Mutations in a nanobody directed at a DUF4258 domain-containing protein

The target was a DUF4258 domain-containing protein from a Candidatus Melainabacteria bacterium.

Target sequence: MDFSSIDFRLHAVQRMYERGITTVDVKEVMKNGKIIEQYLDDKPFPSYLISGFINEKSLHIVVAIDNKTKKAIIITVYEPDPKLWQAGFEKRR

Starting nanobody, numbered sequentially along the chain: QVQLQESGGGLVQAGGSLRLSCKASGITLSTYDTTWYRQAPGKERELVALILDGILQMTVDSVKGRFTISRDNVQNTVYLEMNNLKPEDTAVYYCNARRISTLEDYWGQGTQVTVSS

Folding the sequences together gives this model.
Amino acid sequence: MDFSSIDFRLHAVQRMYERGITTVDVKEVMKNGKIIEQYLDDKPFPSYLISGFINEKSLHIVVAIDNKTKKAIIITVYEPDPKLWQAGFEKRR
Amino acid sequence: QVQLQESGGGLVQAGGSLRLSCKASGITLSTYDTTWYRQAPGKERELVALILDGILQMTVDSVKGRFTISRDNVQNTVYLEMNNLKPEDTAVYYCNARRISTLEDYWGQGTQVTVSS
């Protein structure tokens, strides 16, 4: 992914606040995480599901990329549910 | 000893404006998540606006475009600028400073905002 700035949607900020996830945590996963799903037909911009770890906590980020402005828009952030994701949190059950 | 002191509440007519202040002592607000909550009579306390991680400013949809949160690091004070006030904004407004990494959670005493029709 190619981006030069990060914006946050309200829903993402609320989830970060509720779970004690910092902007540093999000930036770390955006830099070093793995794209595990791609939604290239999403409107208005293509979006991606990124999986990474902060310490031992697994984190998923849904991000849209405005390729013209190189803006990453954080749509939501969550800890993946082990009932829905296989171990490692990269594949759905 | 940590204190958060809210001020700036009062009675205002619908369409009016108020600016709430929350001055902190005993902590440096820029290292905390700072939040404004409100509680109307008979309702649960609800989030209104926050500054996450000292830098990311957000407001909830019901007040978006009308309320703005900001912080003055020199004054160690968080503000809530409230414009185009409506009767449904009537509540006690509380300031909160929280830092999960240190398990700190501080609340102010609240300031009453009353918006008359």
């Amino acid at each position: 992914m190619d981006f030069s700035s990060i914006d946050f949607r309200l829903h993402a900020v609320q989830r970060m606040y509720e779970r004690g996830i910092t902007t540093v945590d999000v930036k770390e996963v955006m830099k070093n995480g793995k794209i595990i799903e791609q939604y290239l037909d999403d409107k208005p911009f293509p979006s991606y599901l990124i999986s990474g770890f902060i310490n031992e906590k697994s984190l998923h980020i849904v991000v849209a990329i405005d390729n013209k402005t190189k803006k990453a828009i954080i749509i939501t952030v969550y800890e993946p549910d082990p009932k829905l994701w296989q171990a490692g949190f990269e594949k759905r059950r | 000893q940590v204190q958060l002191q809210e001020s700036g509440g009062g009675l205002v007519q619908a369409g009016g404006s108020l600016r709430l202040s929350c001055k902190a002592s005993g902590i440096t607000l820029s290292t905390y998540d700072t939040t404004w909550y409100r509680q109307a009579p008979g309702k649960e306390r609800e989030l209104v606006a926050l500054i996450l991680d000292g830098i990311l400013q957000m407001t909830v949809d019901s007040v978006k475009g009308r309320f703005t949160i900001s912080r003055d690091n020199v004054q160690n004070t968080v503000y809530l600028e409230m414009n185009n006030l409506k009767p449904e904004d009537t509540a006690v407004y509380y300031c909160n400073a929280r830092r999960i990494s240190t398990l700190e959670d501080y609340w102010g005493q609240g300031t009453q905002v009353t918006v008359s029709s």

All structures and changes in binding came from computation, and none was measured.

1. D33N left the nanobody a far stronger predicted binder than the starting design. With Asp33 in CDR1, it had no reliable placement on the target, whereas Asn33 settled against the target's helical Tyr17. The two side chains are almost the same size, so the likely benefit was the removal of a charge that is costly to bury beside an aromatic ring. D33N was carried forward.

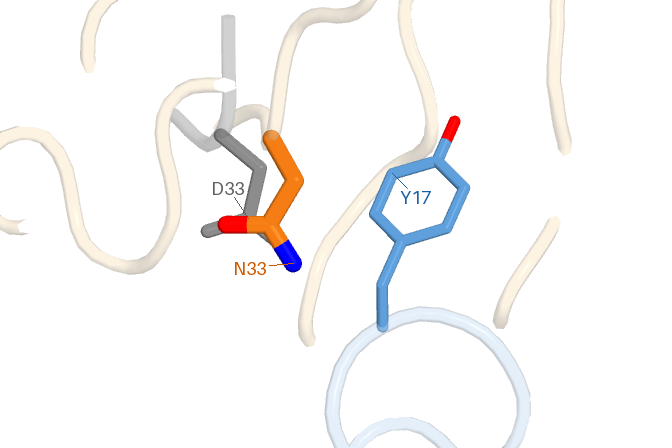
D33N beside target Tyr17, with the old side chain in gray, the new one in orange and the target in blue. In every panel, a dashed line is a polar contact in that particular model; the text goes by what most predictions agree on, which may be fewer bonds.

2. Following L52F, the target was predicted to be bound worse than by the best design so far. Leu52 in CDR2 lay against target Val13, Met16 and Tyr17. Phe52 kept these partners and reached target Thr23, and binder Met58 gained target Arg9, but binder Asp53 and Leu56 lost target Thr22 and Val13, respectively. The larger ring may have displaced its neighbors in the loop. Leu52 was retained.

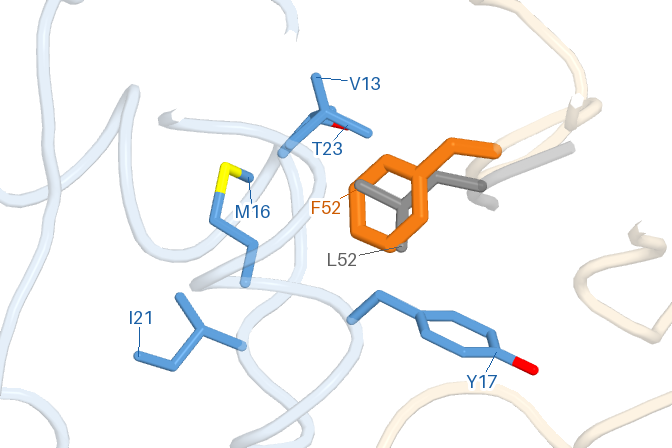
L52F with target Val13, Met16, Tyr17, Ile21 and Thr23.

3. When L56F was modeled, the complex was greatly destabilized relative to the best design so far. Leu56 in CDR2 had made nonpolar contact with target Phe8 and Val13, and the mutant could no longer be placed with confidence. Since phenylalanine is also hydrophobic, its bulk or flat shape was the probable difficulty. The mutation was dropped.

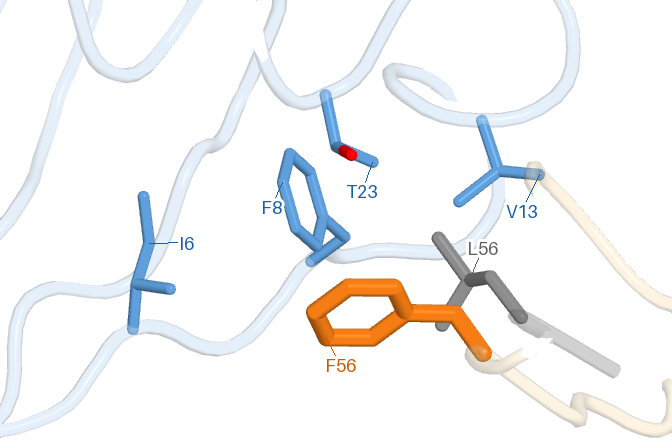
L56F with target Ile6, Phe8, Val13 and Thr23.

4. Introducing R98P brought a steep decline in predicted binding. Arg98 in CDR3 had rested against target Tyr17, and with proline no dependable complex emerged. Proline lacks a long side chain to lay along the ring, restricts the backbone and removes an amide hydrogen, any of which could have mattered. Arg98 stayed.

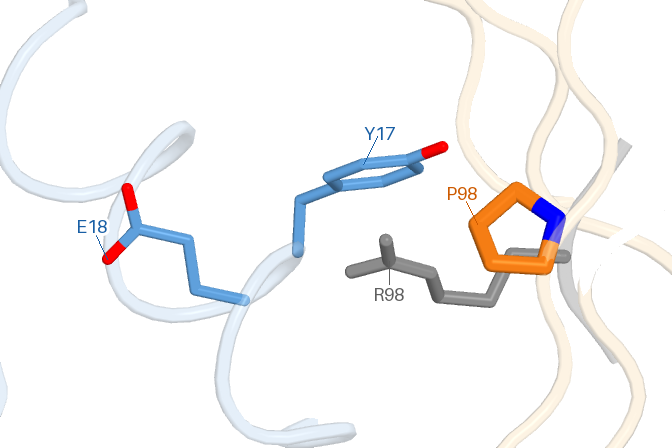
R98P superimposed on the earlier complex, near target Tyr17 and Glu18.

5. With M58Y in place, the nanobody was expected to bind worse than the best design so far. Tyr58 in CDR2 touched target Leu10 and Val13, as methionine had. However, binder Leu52 and Leu56 both lost target Val13, and framework Leu47 lost target Gln14. Flexible methionine may have shared this helix surface with the binder's leucines more easily than a rigid ring could. Met58 was kept.

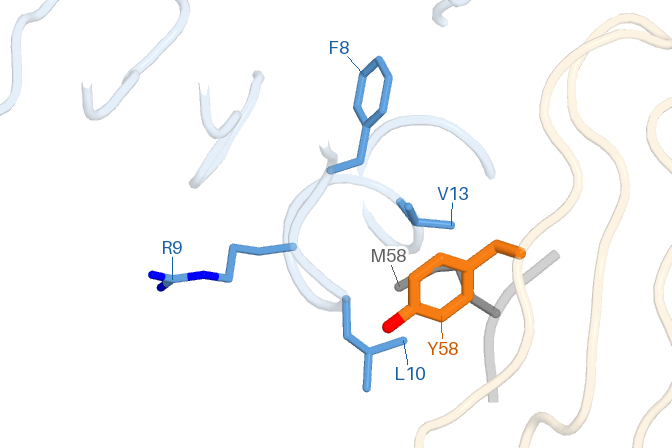
M58Y with target Phe8, Arg9, Leu10 and Val13.

6. With N33V swapped in, the nanobody ended up a much weaker predicted binder. Its Asn33 had contacted target Tyr17, but the valine mutant had no well-defined binding mode. Being uncharged was therefore not enough here, which suggested that the shape or polar amide of asparagine also counted. The design carrying only D33N remained the best so far.

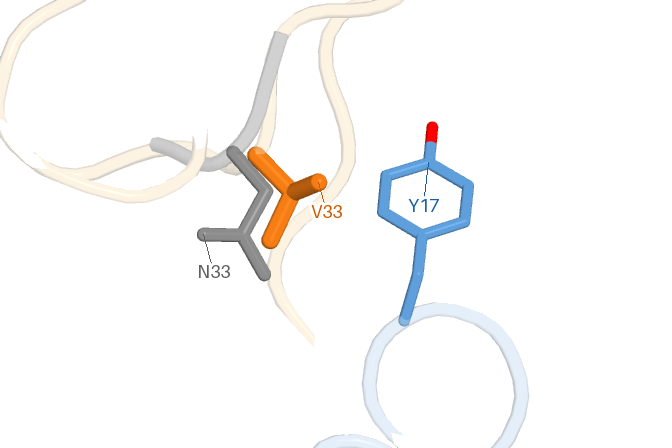
N33V superimposed on the earlier complex, beside target Tyr17.

7. T34Q made the nanobody a stronger predicted binder than the best design so far. Neither threonine nor glutamine at this CDR1 position touched the target consistently. Elsewhere, binder Leu56 shifted from target Val13 to Thr23, and framework Val60 lost target Leu10. These contacts did not explain the gain, although an indirect effect on the loop carrying Asn33 was possible. T34Q was carried forward with D33N.

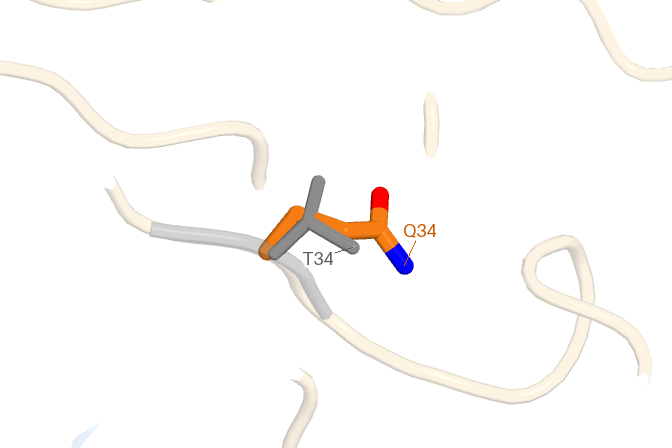
T34Q, with no target residue close enough to be drawn.

8. Following L50F+L52A+S101P, the target was predicted to be bound far worse than by the best design so far. In CDR2, Leu50 had touched target Val13, and Leu52 had covered target Val13, Met16 and Tyr17, while Ser101 in CDR3 had no lasting contact. The mutant could not be positioned reliably. Enlarging one leucine and truncating the other may have spoiled the fit to the helix, but no single mutation could be blamed. All three were discarded.

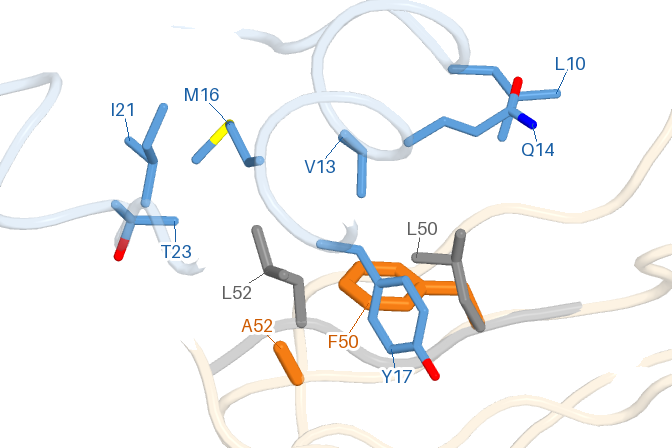
L50F and L52A superimposed on the earlier complex, with target residues including Val13, Met16 and Tyr17.

9. When D53L was modeled, the complex was severely destabilized. Asp53 in CDR2 had lain against target Thr22 and Thr23, hydrogen bonding to both the backbone and the side chain of Thr23. The leucine mutant had no convincing placement. Its nonpolar side chain cannot accept hydrogen bonds, so the loop probably lost a polar anchor. Asp53 was retained.

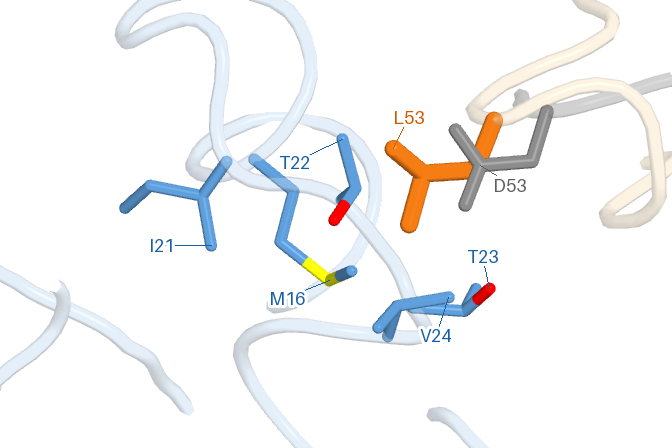
D53L superimposed on the earlier complex, with target Met16, Ile21, Thr22, Thr23 and Val24.

10. Introducing L56D produced a large fall in computed binding. Binder Leu56 had been in contact with target Phe8 and Thr23, whereas Asp56 only grazed Thr23. Framework Val60 regained target Leu10, which did not compensate. A short, charged side chain was presumably a poor cover for the nonpolar ring of Phe8, and the mutation was not kept.

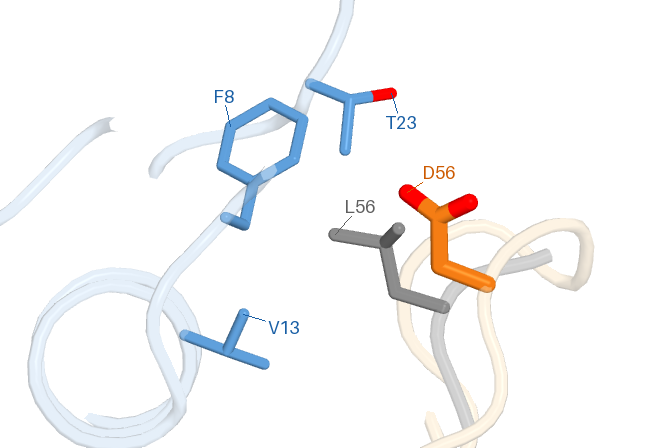
L56D with target Phe8, Val13 and Thr23.

11. With R98T in place, the nanobody was expected to bind less well than the best design so far. Its Thr98 still lay against target Tyr17 and even added a hydrogen bond to it, so the contacts alone did not account for the result. One possibility was that the long arginine side chain covered the ring more effectively, and that this outweighed the new bond. Arg98 was again retained.

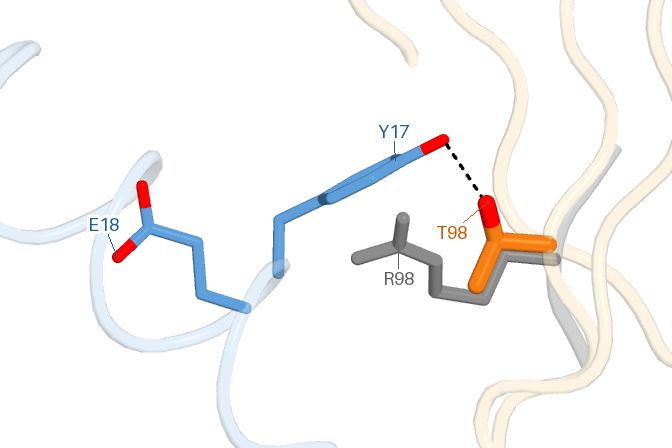
R98T with target Tyr17 and Glu18.

12. With L52F swapped in, this time alongside T34Q, the nanobody ended up a far weaker predicted binder than the best design so far. Phe52 again kept leucine's contacts with target Val13, Met16 and Tyr17 and added Thr23. However, binder Thr35 lost its hydrogen bond to target Tyr17, and binder Leu103 lost target Arg19. In both backgrounds the added contact came with losses elsewhere, consistent with a ring too large for the site. Leu52 stayed.

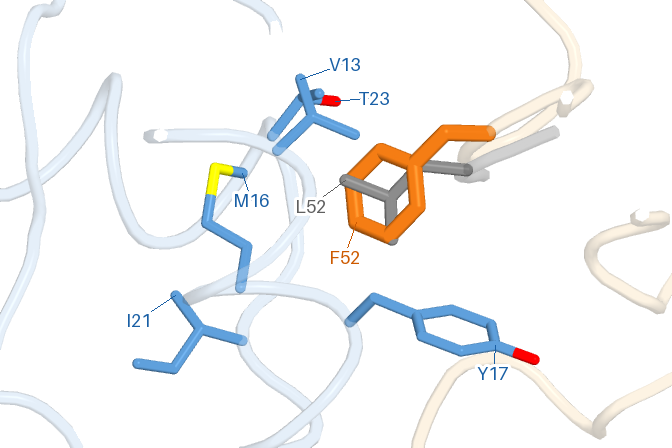
L52F among target Val13, Met16, Tyr17, Ile21 and Thr23.

13. D53F+L56E+M58Y left the nanobody a much weaker predicted binder, with no trustworthy arrangement on the target. Its Asp53 had hydrogen bonded to target Thr23, its Leu56 had touched target Phe8 and Thr23, and its Met58 had lain along target Arg9, Leu10 and Val13. Each mutation repeated or resembled one that had been unfavorable alone, so all three may have contributed, in unknown shares. None was carried forward.

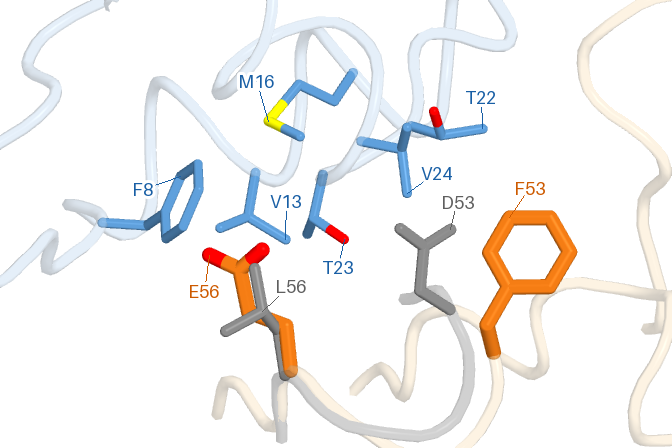
D53F and L56E superimposed on the earlier complex, with target residues including Phe8, Val13, Thr22 and Thr23.

14. Following L52R+D53E+I100L, the target was predicted to be held far less well than by the best design so far, and no clear complex formed. Arg52 put a charge where leucine had met target Val13, Met16 and Tyr17. Glu53 lengthened the side chain that had bonded to target Thr23, while Leu100 replaced an isoleucine that only brushed target Gly20 and Thr22. The CDR2 mutations seemed the likelier causes, but they were not isolated. The set was rejected.

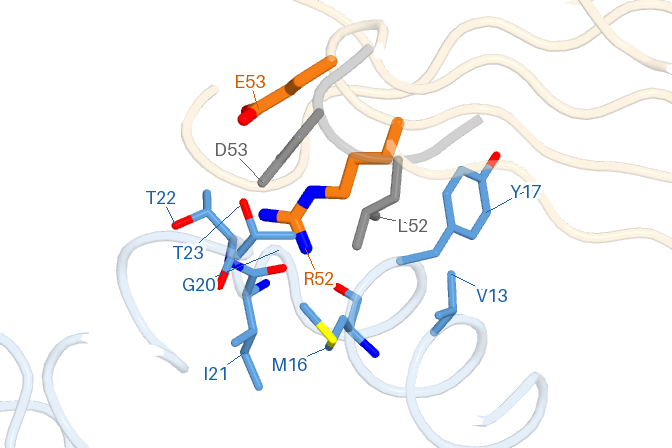
L52R and D53E superimposed on the earlier complex, with target residues including Val13, Met16, Tyr17 and Thr23.

15. When L52V+R98S+L103F was modeled, the complex was strongly destabilized and its geometry became uncertain. Binder Leu52 and Arg98, both partners of target Tyr17, were shortened, and binder Leu103, which had rested on target Arg19, was enlarged. Reduced packing around Tyr17 was a reasonable explanation, although the effects of the three mutations could not be separated. The best design so far was unchanged.

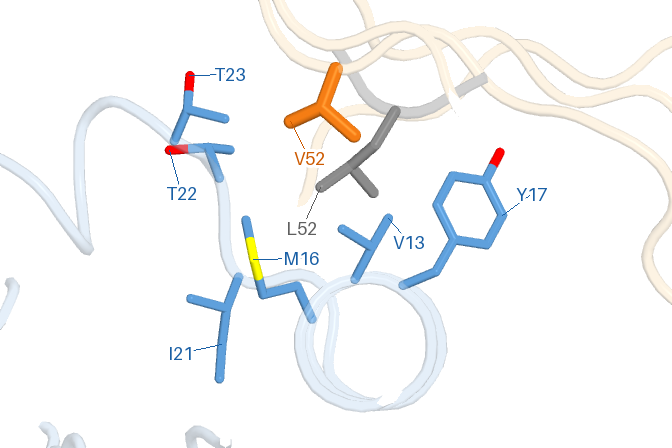
L52V with target residues including Val13, Met16 and Tyr17.

16. Introducing N33P caused a sharp drop in predicted binding. The mutant had no reliable placement, whereas binder Asn33 had sat against target Tyr17. Proline removed the side-chain amide and may also have distorted CDR1. Asparagine had now outperformed aspartate, valine and proline, consistent with a preference for a neutral polar residue, and it was kept.

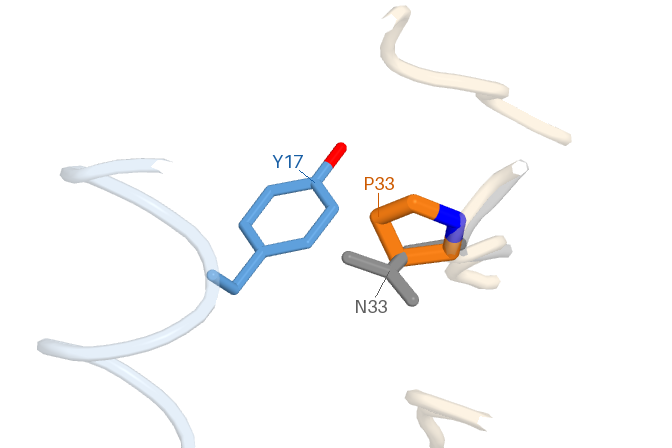
N33P beside target Tyr17.

17. With L56F in place, now in the design containing T34Q, the nanobody was expected to bind far worse than the best design so far. Its Leu56 had contacted target Phe8 and Thr23 in this background, and phenylalanine again left the binding mode unresolved. Together with L56D, this suggested that the site needed a nonpolar side chain of moderate size. Leu56 was retained.

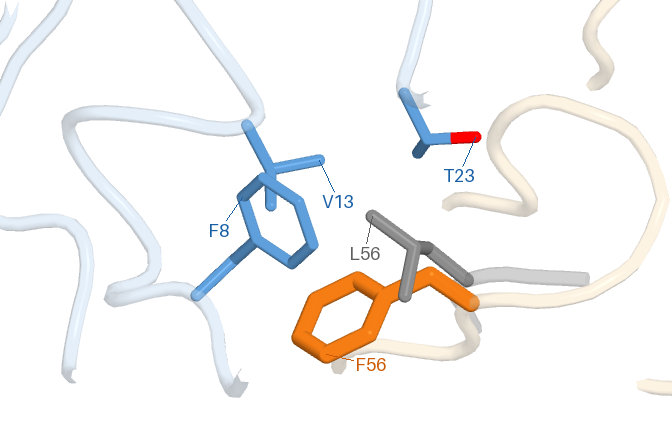
L56F with target Phe8, Val13 and Thr23.

18. With T31D+Q57T+I100P swapped in, the nanobody ended up a stronger predicted binder than the best design so far. Binder positions 31 and 57 had no persistent target contact before or after. In CDR3, Pro100 packed against the target's loop residues Gly20 and Thr22, which Ile100 had only skimmed. Binder Asn33 gained a backbone hydrogen bond to target Tyr17, binder Leu50 also reached that tyrosine, and binder Leu56 recovered target Val13, while binder Asp53 lost target Thr22. The compact proline ring may have fitted the target loop more closely, but no mutant tested it alone, so the gain belonged to the set. All three mutations were kept.

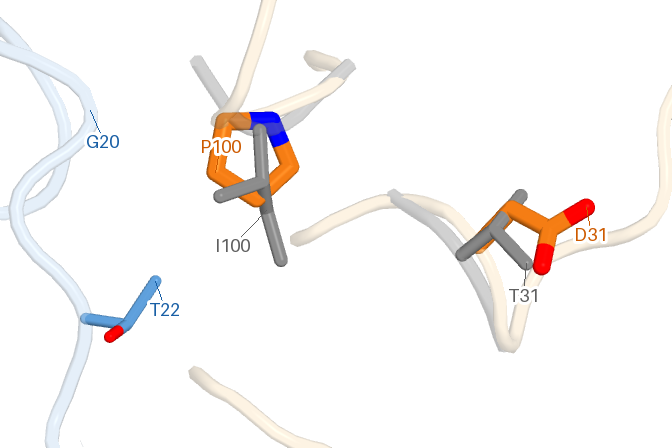
I100P and T31D, with target Gly20 and Thr22.

The best design overall carried T31D+D33N+T34Q+Q57T+I100P. It was predicted to bind far better than the starting nanobody, and its interface was modeled with moderate confidence.

Final sequence: QVQLQESGGGLVQAGGSLRLSCKASGITLSDYNQTWYRQAPGKERELVALILDGILTMTVDSVKGRFTISRDNVQNTVYLEMNNLKPEDTAVYYCNARRPSTLEDYWGQGTQVTVSS

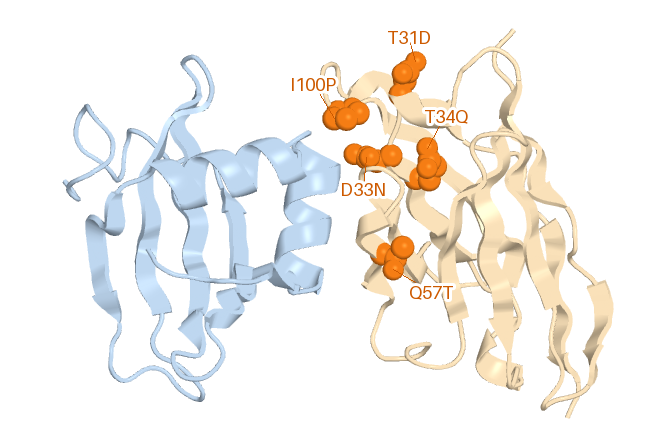
The whole final complex, with the target in pale blue, the binder in pale orange and the side chains that differ from the start as orange spheres.

Taken together, the predictions favored a binder that surrounded target Tyr17. Binder Asn33, Thr35 and Asn96 hydrogen bonded to this residue, while Leu50, Leu52 and Arg98 packed against it. Neutral, polar asparagine was the best residue tried at position 33, and arginine was preferred to threonine or proline at position 98. Thr35 and Asn96 were never varied.

Against the nonpolar surface of target Phe8, Leu10, Val13 and Met16, the predictions favored nonaromatic hydrophobic side chains, namely binder Leu52, Leu56 and Met58, accompanied by Leu50 and framework Val60. At target Thr23 they favored a short hydrogen-bond acceptor, binder Asp53. Binder Leu47, Pro100 and Leu103 completed the interface, although their individual value was not established, and Gln34 helped without steady contact.

The changes to avoid, according to the predictions, were aromatic rings at binder positions 52, 56 and 58, a negative charge at 33 or 56, valine at 33, proline at 33 or 98, and a nonpolar replacement for Asp53.